# Mutating a nanobody against a Variovorax substrate-binding protein

Our target was a substrate-binding domain-containing protein from an unclassified Variovorax, and the sequence used may represent just one of its domains. The site spanned helices, strands and loops, with exposed hydrophobic side chains lying near several arginines.

Target sequence: MTTTIRGISSMASRTLLADLVEAFSKRSGVPVSFVSVGGVDAARRIDEGERFDLAVLDSKAIDKLIANGKLDGSGKADLFRSDVGVAVRVGAGQPNIATAEALRSAVLGADRIGYSTGPSGVELMALFEHWGIAAEVKGRLVQASPGVPVGTLLVSGAATLGFQQMSEMIGIQGIQLIGPMPPEARITTVFSAAPLAGGQQPAAVGDLIRFLASADATDAKRRHGMAAV

Starting nanobody: QVQLQESGGGLVQPGGSLRLSCAASGTDFRLYYMGWYRQAPGKERELVASIFGDDPIAYAESVEGRFTISRDNVKNTLYLQMNSLKPEDTAMYYCRDFFEESWGQGTQVTVSS

All structures and binding outcomes here were computational predictions, and none was measured in an experiment. Residues were numbered sequentially along each chain, without an antibody numbering scheme.

In the starting model, the binder's CDR1 laid Y32 against target R222 and R223, and Y33 against target M166, I170 and L177. CDR2 met target I170 and the strand from Q176 to I178, while the framework reached the loop around target N96. In CDR3, F98 and F99 supplied aromatic packing, and D97 and E100 formed salt bridges with target R222. Each step began from the best design so far.

## Step 1: Y32T and D97G

The first step combined Y32T in CDR1 with D97G in CDR3, and predicted binding was greatly reduced. The tyrosine had rested on target R222 and R223, and the aspartate had paired with R222. The variant had no reliable pose, so its contacts could not be read. Removing two partners of one arginine together may have been too much, and the starting design stayed.

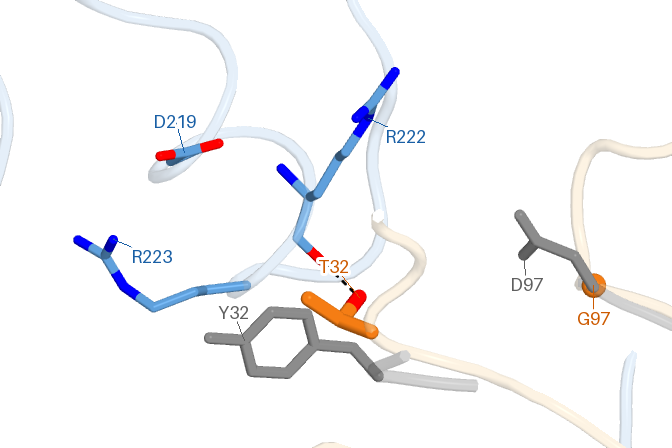
Y32T and D97G are shown near target D219, R222 and R223, with old side chains in gray, new ones in orange and target residues in blue. Each close-up shows one of several predicted models, with close polar atoms joined by dashes; only those that persist from model to model count as bonds in the text.

## Step 2: R30E and F52R

With R30E in CDR1 and F52R in CDR2, computed binding went down sharply. Binder R30 had only grazed target D219 and R222, while F52 had leaned on target I170. Arginine would be a poor partner for that hydrophobic side chain, but the variant could not be placed with confidence, and either mutation could have been responsible. Both were dropped.

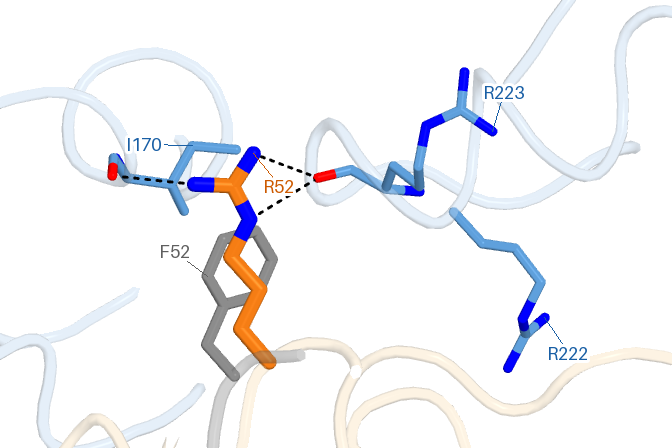
F52R is shown with target I170, R222 and R223.

## Step 3: Y32W and F99E

Y32W with F99E scored far below the starting design and was discarded. In CDR3, F99 had packed against target M166, R222 and the loop from G225 to A227, with a backbone hydrogen bond to target R81. Glutamate may have been costly to bury there, or tryptophan too bulky beside target R222 and R223. No dependable pose emerged to distinguish these ideas.

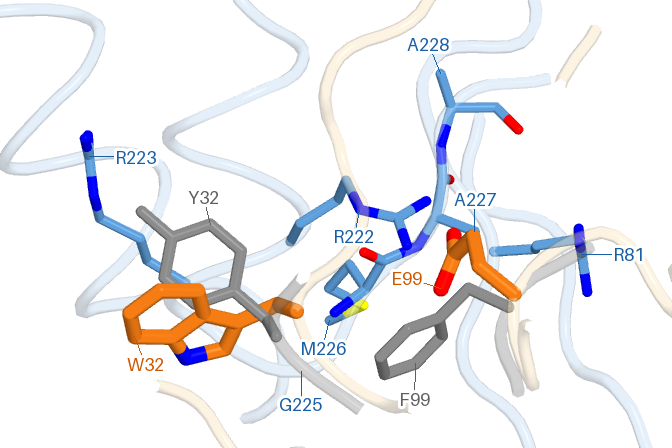
F99E and Y32W are laid onto the earlier design's pose, near target R81, R222, R223 and G225 to A228.

## Step 4: F99Y and E100D

After F99Y and E100D, both in CDR3, predicted binding was essentially unchanged. Binder Y99 kept the bond to target R81 and most of the packing, losing M166 but adding a hydrogen bond to the backbone of R222. The shorter D100 gave up the salt bridge to target R222. Gains and losses may have cancelled, or each may have mattered little. Neither mutation was carried forward.

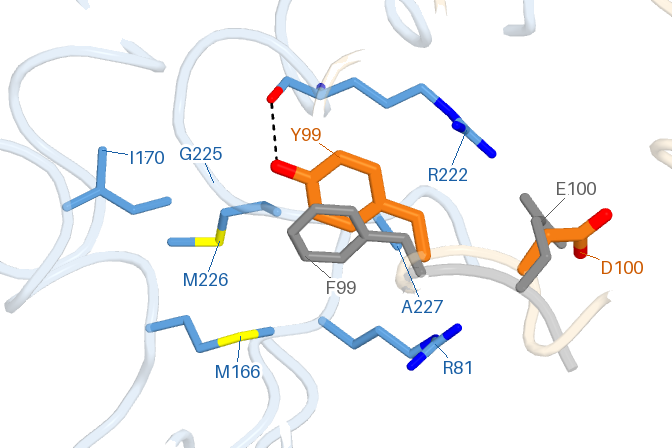
F99Y and E100D appear among target R81, M166, I170, R222 and G225 to A227.

## Step 5: Y32F and F98Y

Y32F and F98Y, which removed a hydroxyl from one ring and added one to another, were together predicted to be very harmful. Binder Y32 had lain on target R222 and R223, and F98 on target G179 and P180. Perhaps the first site favored a polar tip, or the second had no room for one. Without a trustworthy pose the cause remained open, and the starting design stood.

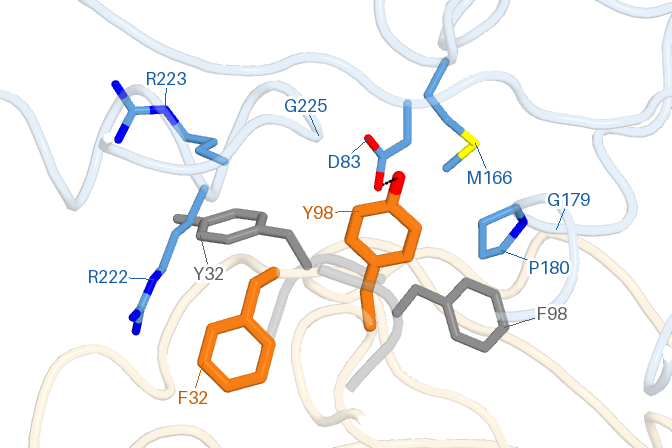
F98Y and Y32F are shown with target residues including G179, P180, R222 and R223.

## Step 6: Y59W and D97I

Next came Y59W in CDR2 and D97I in CDR3, and computed binding went far down. Binder Y59 had made a backbone hydrogen bond to target Q94, and isoleucine could not reproduce the salt bridge from D97 to target R222. Added bulk at either position might also have interfered, although the new pose was too uncertain to tell. The pair was set aside.

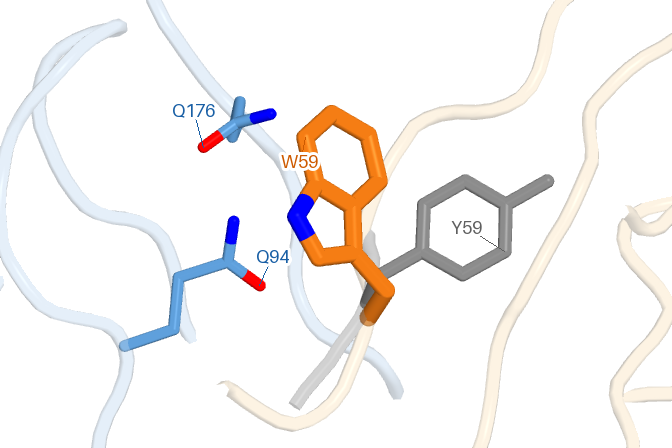
Y59W is shown beside target Q94 and Q176.

## Step 7: R96P and D97H

The neighboring CDR3 mutations R96P and D97H scored far below the starting design. Binder R96 had packed against target P183, close to the like charge of target R186. Removing that repulsion might have helped, but proline restricts the backbone and may have distorted the base of the loop. Histidine also took away an acidic partner of target R222. The variant found no convincing pose and was dropped.

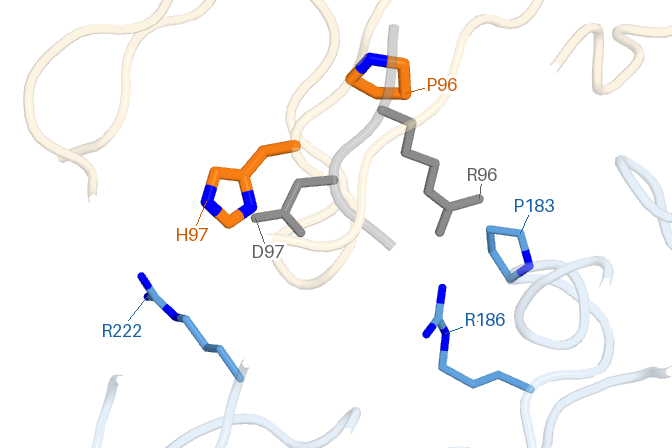
R96P and D97H appear with target P183, R186 and R222.

## Step 8: R30K and I57T

With R30K in CDR1 and I57T in CDR2, predicted binding was improved. Lysine, like the arginine before it, only brushed target D219 and R222. Binder I57 had made a backbone hydrogen bond to target Q176 and packed against L177. Threonine kept that packing and hydrogen-bonded to the backbone of L177 through both its own backbone and its side chain.

Elsewhere, binder F52 gained contact with target G225, and binder R96 lost target P183. A small hydroxyl-bearing residue plausibly suited the exposed strand, though T57 was never tested alone. Both mutations were carried forward.

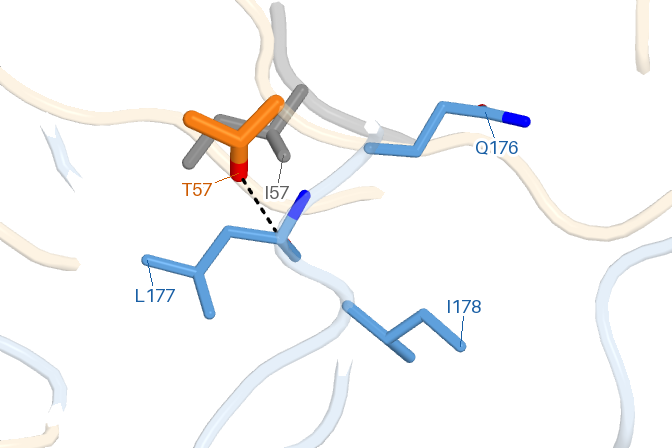
I57T is shown against target Q176, L177 and I178.

## Step 9: F29N

The single CDR1 mutation F29N sent computed binding up by a large margin. Phenylalanine had touched target T218 and R222, whereas asparagine touched only R222. Meanwhile, binder Y33 left target L177, packed against I170 and G225, and hydrogen-bonded to the backbone of R223. Binder F52 lost contact with target I170 and R223.

The benefit belonged to this one mutation, yet it probably arose indirectly, with a smaller, polar side chain letting CDR1 settle differently against the target. This became the best design so far.

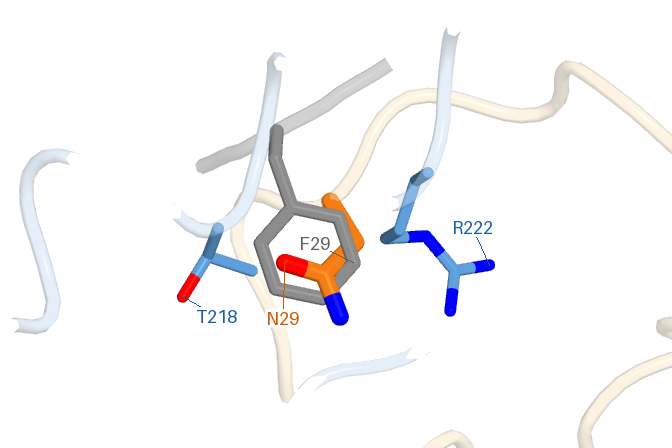
F29N is shown beside target T218 and R222.

## Step 10: K30Q and D55T

K30Q in CDR1 and D55T in CDR2 greatly reduced predicted binding. Binder Q30 gained a backbone hydrogen bond to target R222. However, D55 had packed against target I170 and bonded to the backbone of G171, and threonine held no lasting contact.

The pose shifted: binder Y32 lost target D219, and Y33 moved from target I170 back to L177. New contacts from binder E44 and F52 apparently did not compensate. D55 may have helped hold the earlier arrangement, and neither mutation was kept.

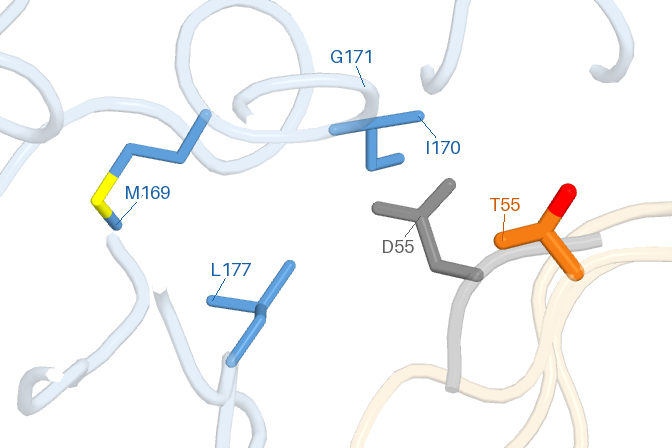
D55T appears with target M169, I170, G171 and L177.

## Step 11: F52G and F98M

F52G in CDR2 with F98M in CDR3 scored far below the best design so far. By now binder F52 lay along target L177, I178 and G179, and glycine left no stable contact there. Position 98 traded target P180 for I178.

The binder shifted, gaining contacts with target Q94 and M166 but losing those from its Y33 to G225, S50 to I178 and D55 to I170. One or both rings probably helped seat it on the strand. The pair was rejected.

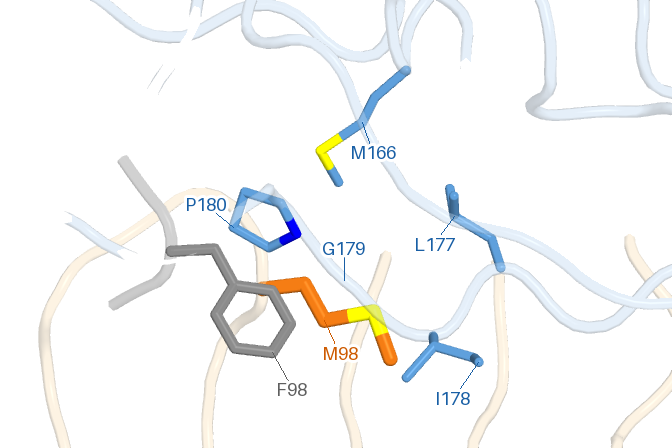
F98M is shown with target M166 and L177 to P180.

## Step 12: F99L and E101D

Two CDR3 mutations, F99L and E101D, were together predicted to be helpful. Binder F99 had made backbone hydrogen bonds to target R81 and R186 and covered G225 to A227. Leucine lost those bonds and packed against target R222, G225 and M226. Binder E101 had scarcely reached target R186, whereas the shorter aspartate packed against it and formed a salt bridge.

Binder K30 also gained a backbone hydrogen bond to target R222, and E100 a salt bridge to target R81. The loop may have fitted better among the arginines, though the credit could not be divided. Both mutations were retained.

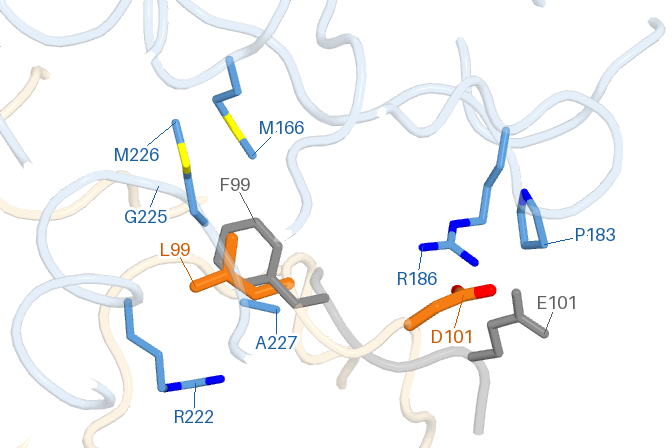
F99L and E101D are shown with target residues including R186, R222, G225 and M226.

## Step 13: Y59H and D97G

Y59H with D97G left predicted binding about the same. Binder position 59 only skimmed target Q94 with either side chain. Glycine lost the salt bridge to target R222, and binder N29 also lost contact with that arginine, while binder D28 gained a backbone hydrogen bond to it. The bridges from binder E100 to target R81 and from D101 to target R186 disappeared too.

The contacts did not explain why these losses cost so little. D97 was evidently dispensable here, a caution against blaming it alone for the first step. The variant was not adopted.

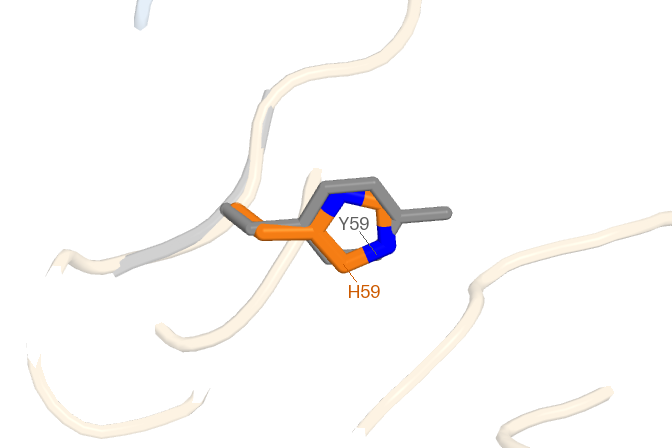
Y59H is shown with no target residue close enough to be drawn.

## Step 14: N29D

N29D in CDR1 was predicted to be harmless, with no clear gain. Aspartate packed against target R222 as asparagine had, and its charge produced no new salt bridge. This suggested that small size or polarity mattered more here than charge. Asparagine stayed.

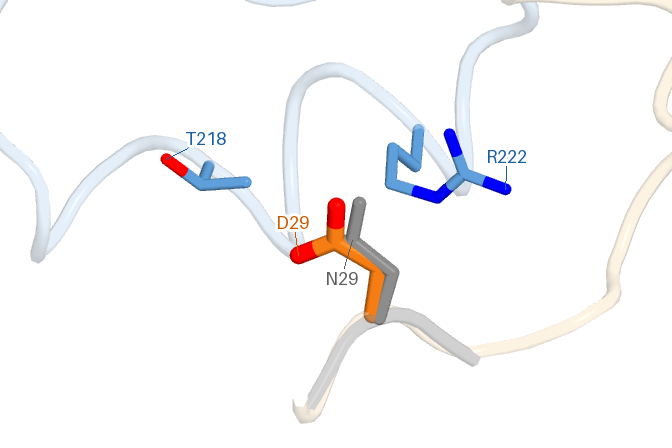
N29D appears next to target T218 and R222.

## Step 15: F52N and D101Y

With F52N in CDR2 and D101Y in CDR3, computed binding went down steeply. Binder F52 had covered target M166 and L177 to G179, whereas asparagine reached only L177, packing against it and bonding to its backbone. Binder Y101 replaced the salt bridge to target R186 with a hydrogen bond to target D83 and packing against D83, P182, P183 and R186.

Binder D28, Y59 and F98 gained contacts, but N29 lost target R222 and E44 lost contacts with target T99 and A102. The additions seemingly could not replace the ring at 52, the acid at 101, or both. Neither mutation was kept.

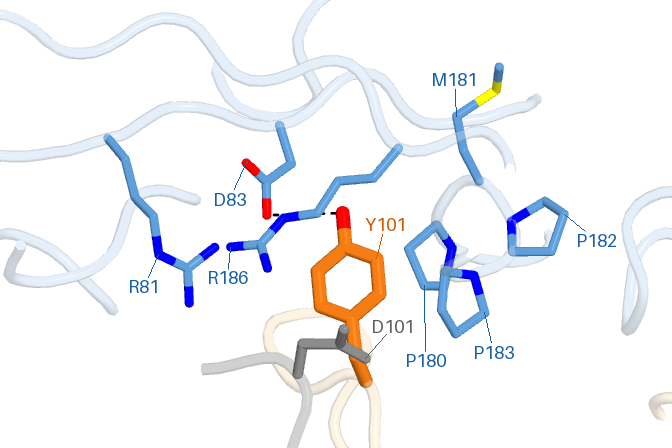
D101Y is shown with target R81, D83, P180 to P183 and R186.

## The resulting design and what the target favored

The best design overall came from step 12. It carried F29N, R30K, I57T, F99L and E101D, scored far above the start in predicted binding, and had a confidently modelled interface.

Final nanobody: QVQLQESGGGLVQPGGSLRLSCAASGTDNKLYYMGWYRQAPGKERELVASIFGDDPTAYAESVEGRFTISRDNVKNTLYLQMNSLKPEDTAMYYCRDFLEDSWGQGTQVTVSS

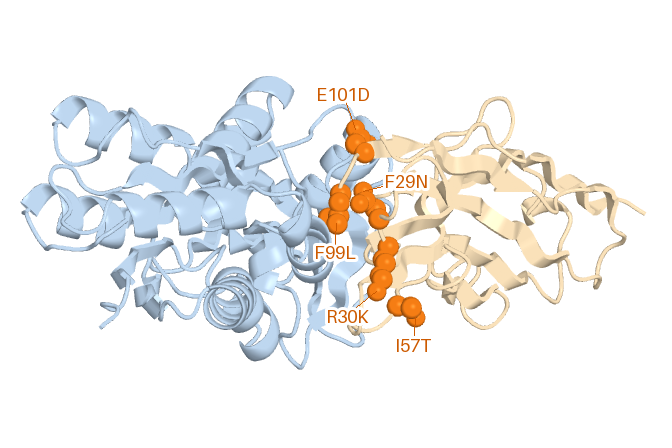
The whole final complex is shown with the target in pale blue, the binder in pale orange and the side chains that differ from the start as orange spheres.

Beside the target helix bearing R222 and R223, the predictions favored a small polar residue at binder position 29, the only improvement traced to a single mutation. Asparagine and aspartate served about equally. Binder Y32 and Y33 supplied both packing and hydrogen bonds nearby, and K30 bonded through its backbone.

Along the target strand from Q176 to P180, the favored design had phenylalanines at binder positions 52 and 98 and small hydrogen-bonding residues at 50 and 57. Binder D55 held the adjacent loop at target I170 and G171. The framework residues Y37, E44, R45 and L47 met target N96 to A102, but were never varied.

In CDR3, the predictions favored leucine or an aromatic ring at 99, with nearby acids facing target R81, R186 and R222, although not every salt bridge was needed. They argued against small or polar replacements for F52, a charge at 99, proline at 96, tyrosine at 101, and replacing Y32, D55 or F98. Each of those warnings came from paired mutations, so each remained tentative for the individual residue.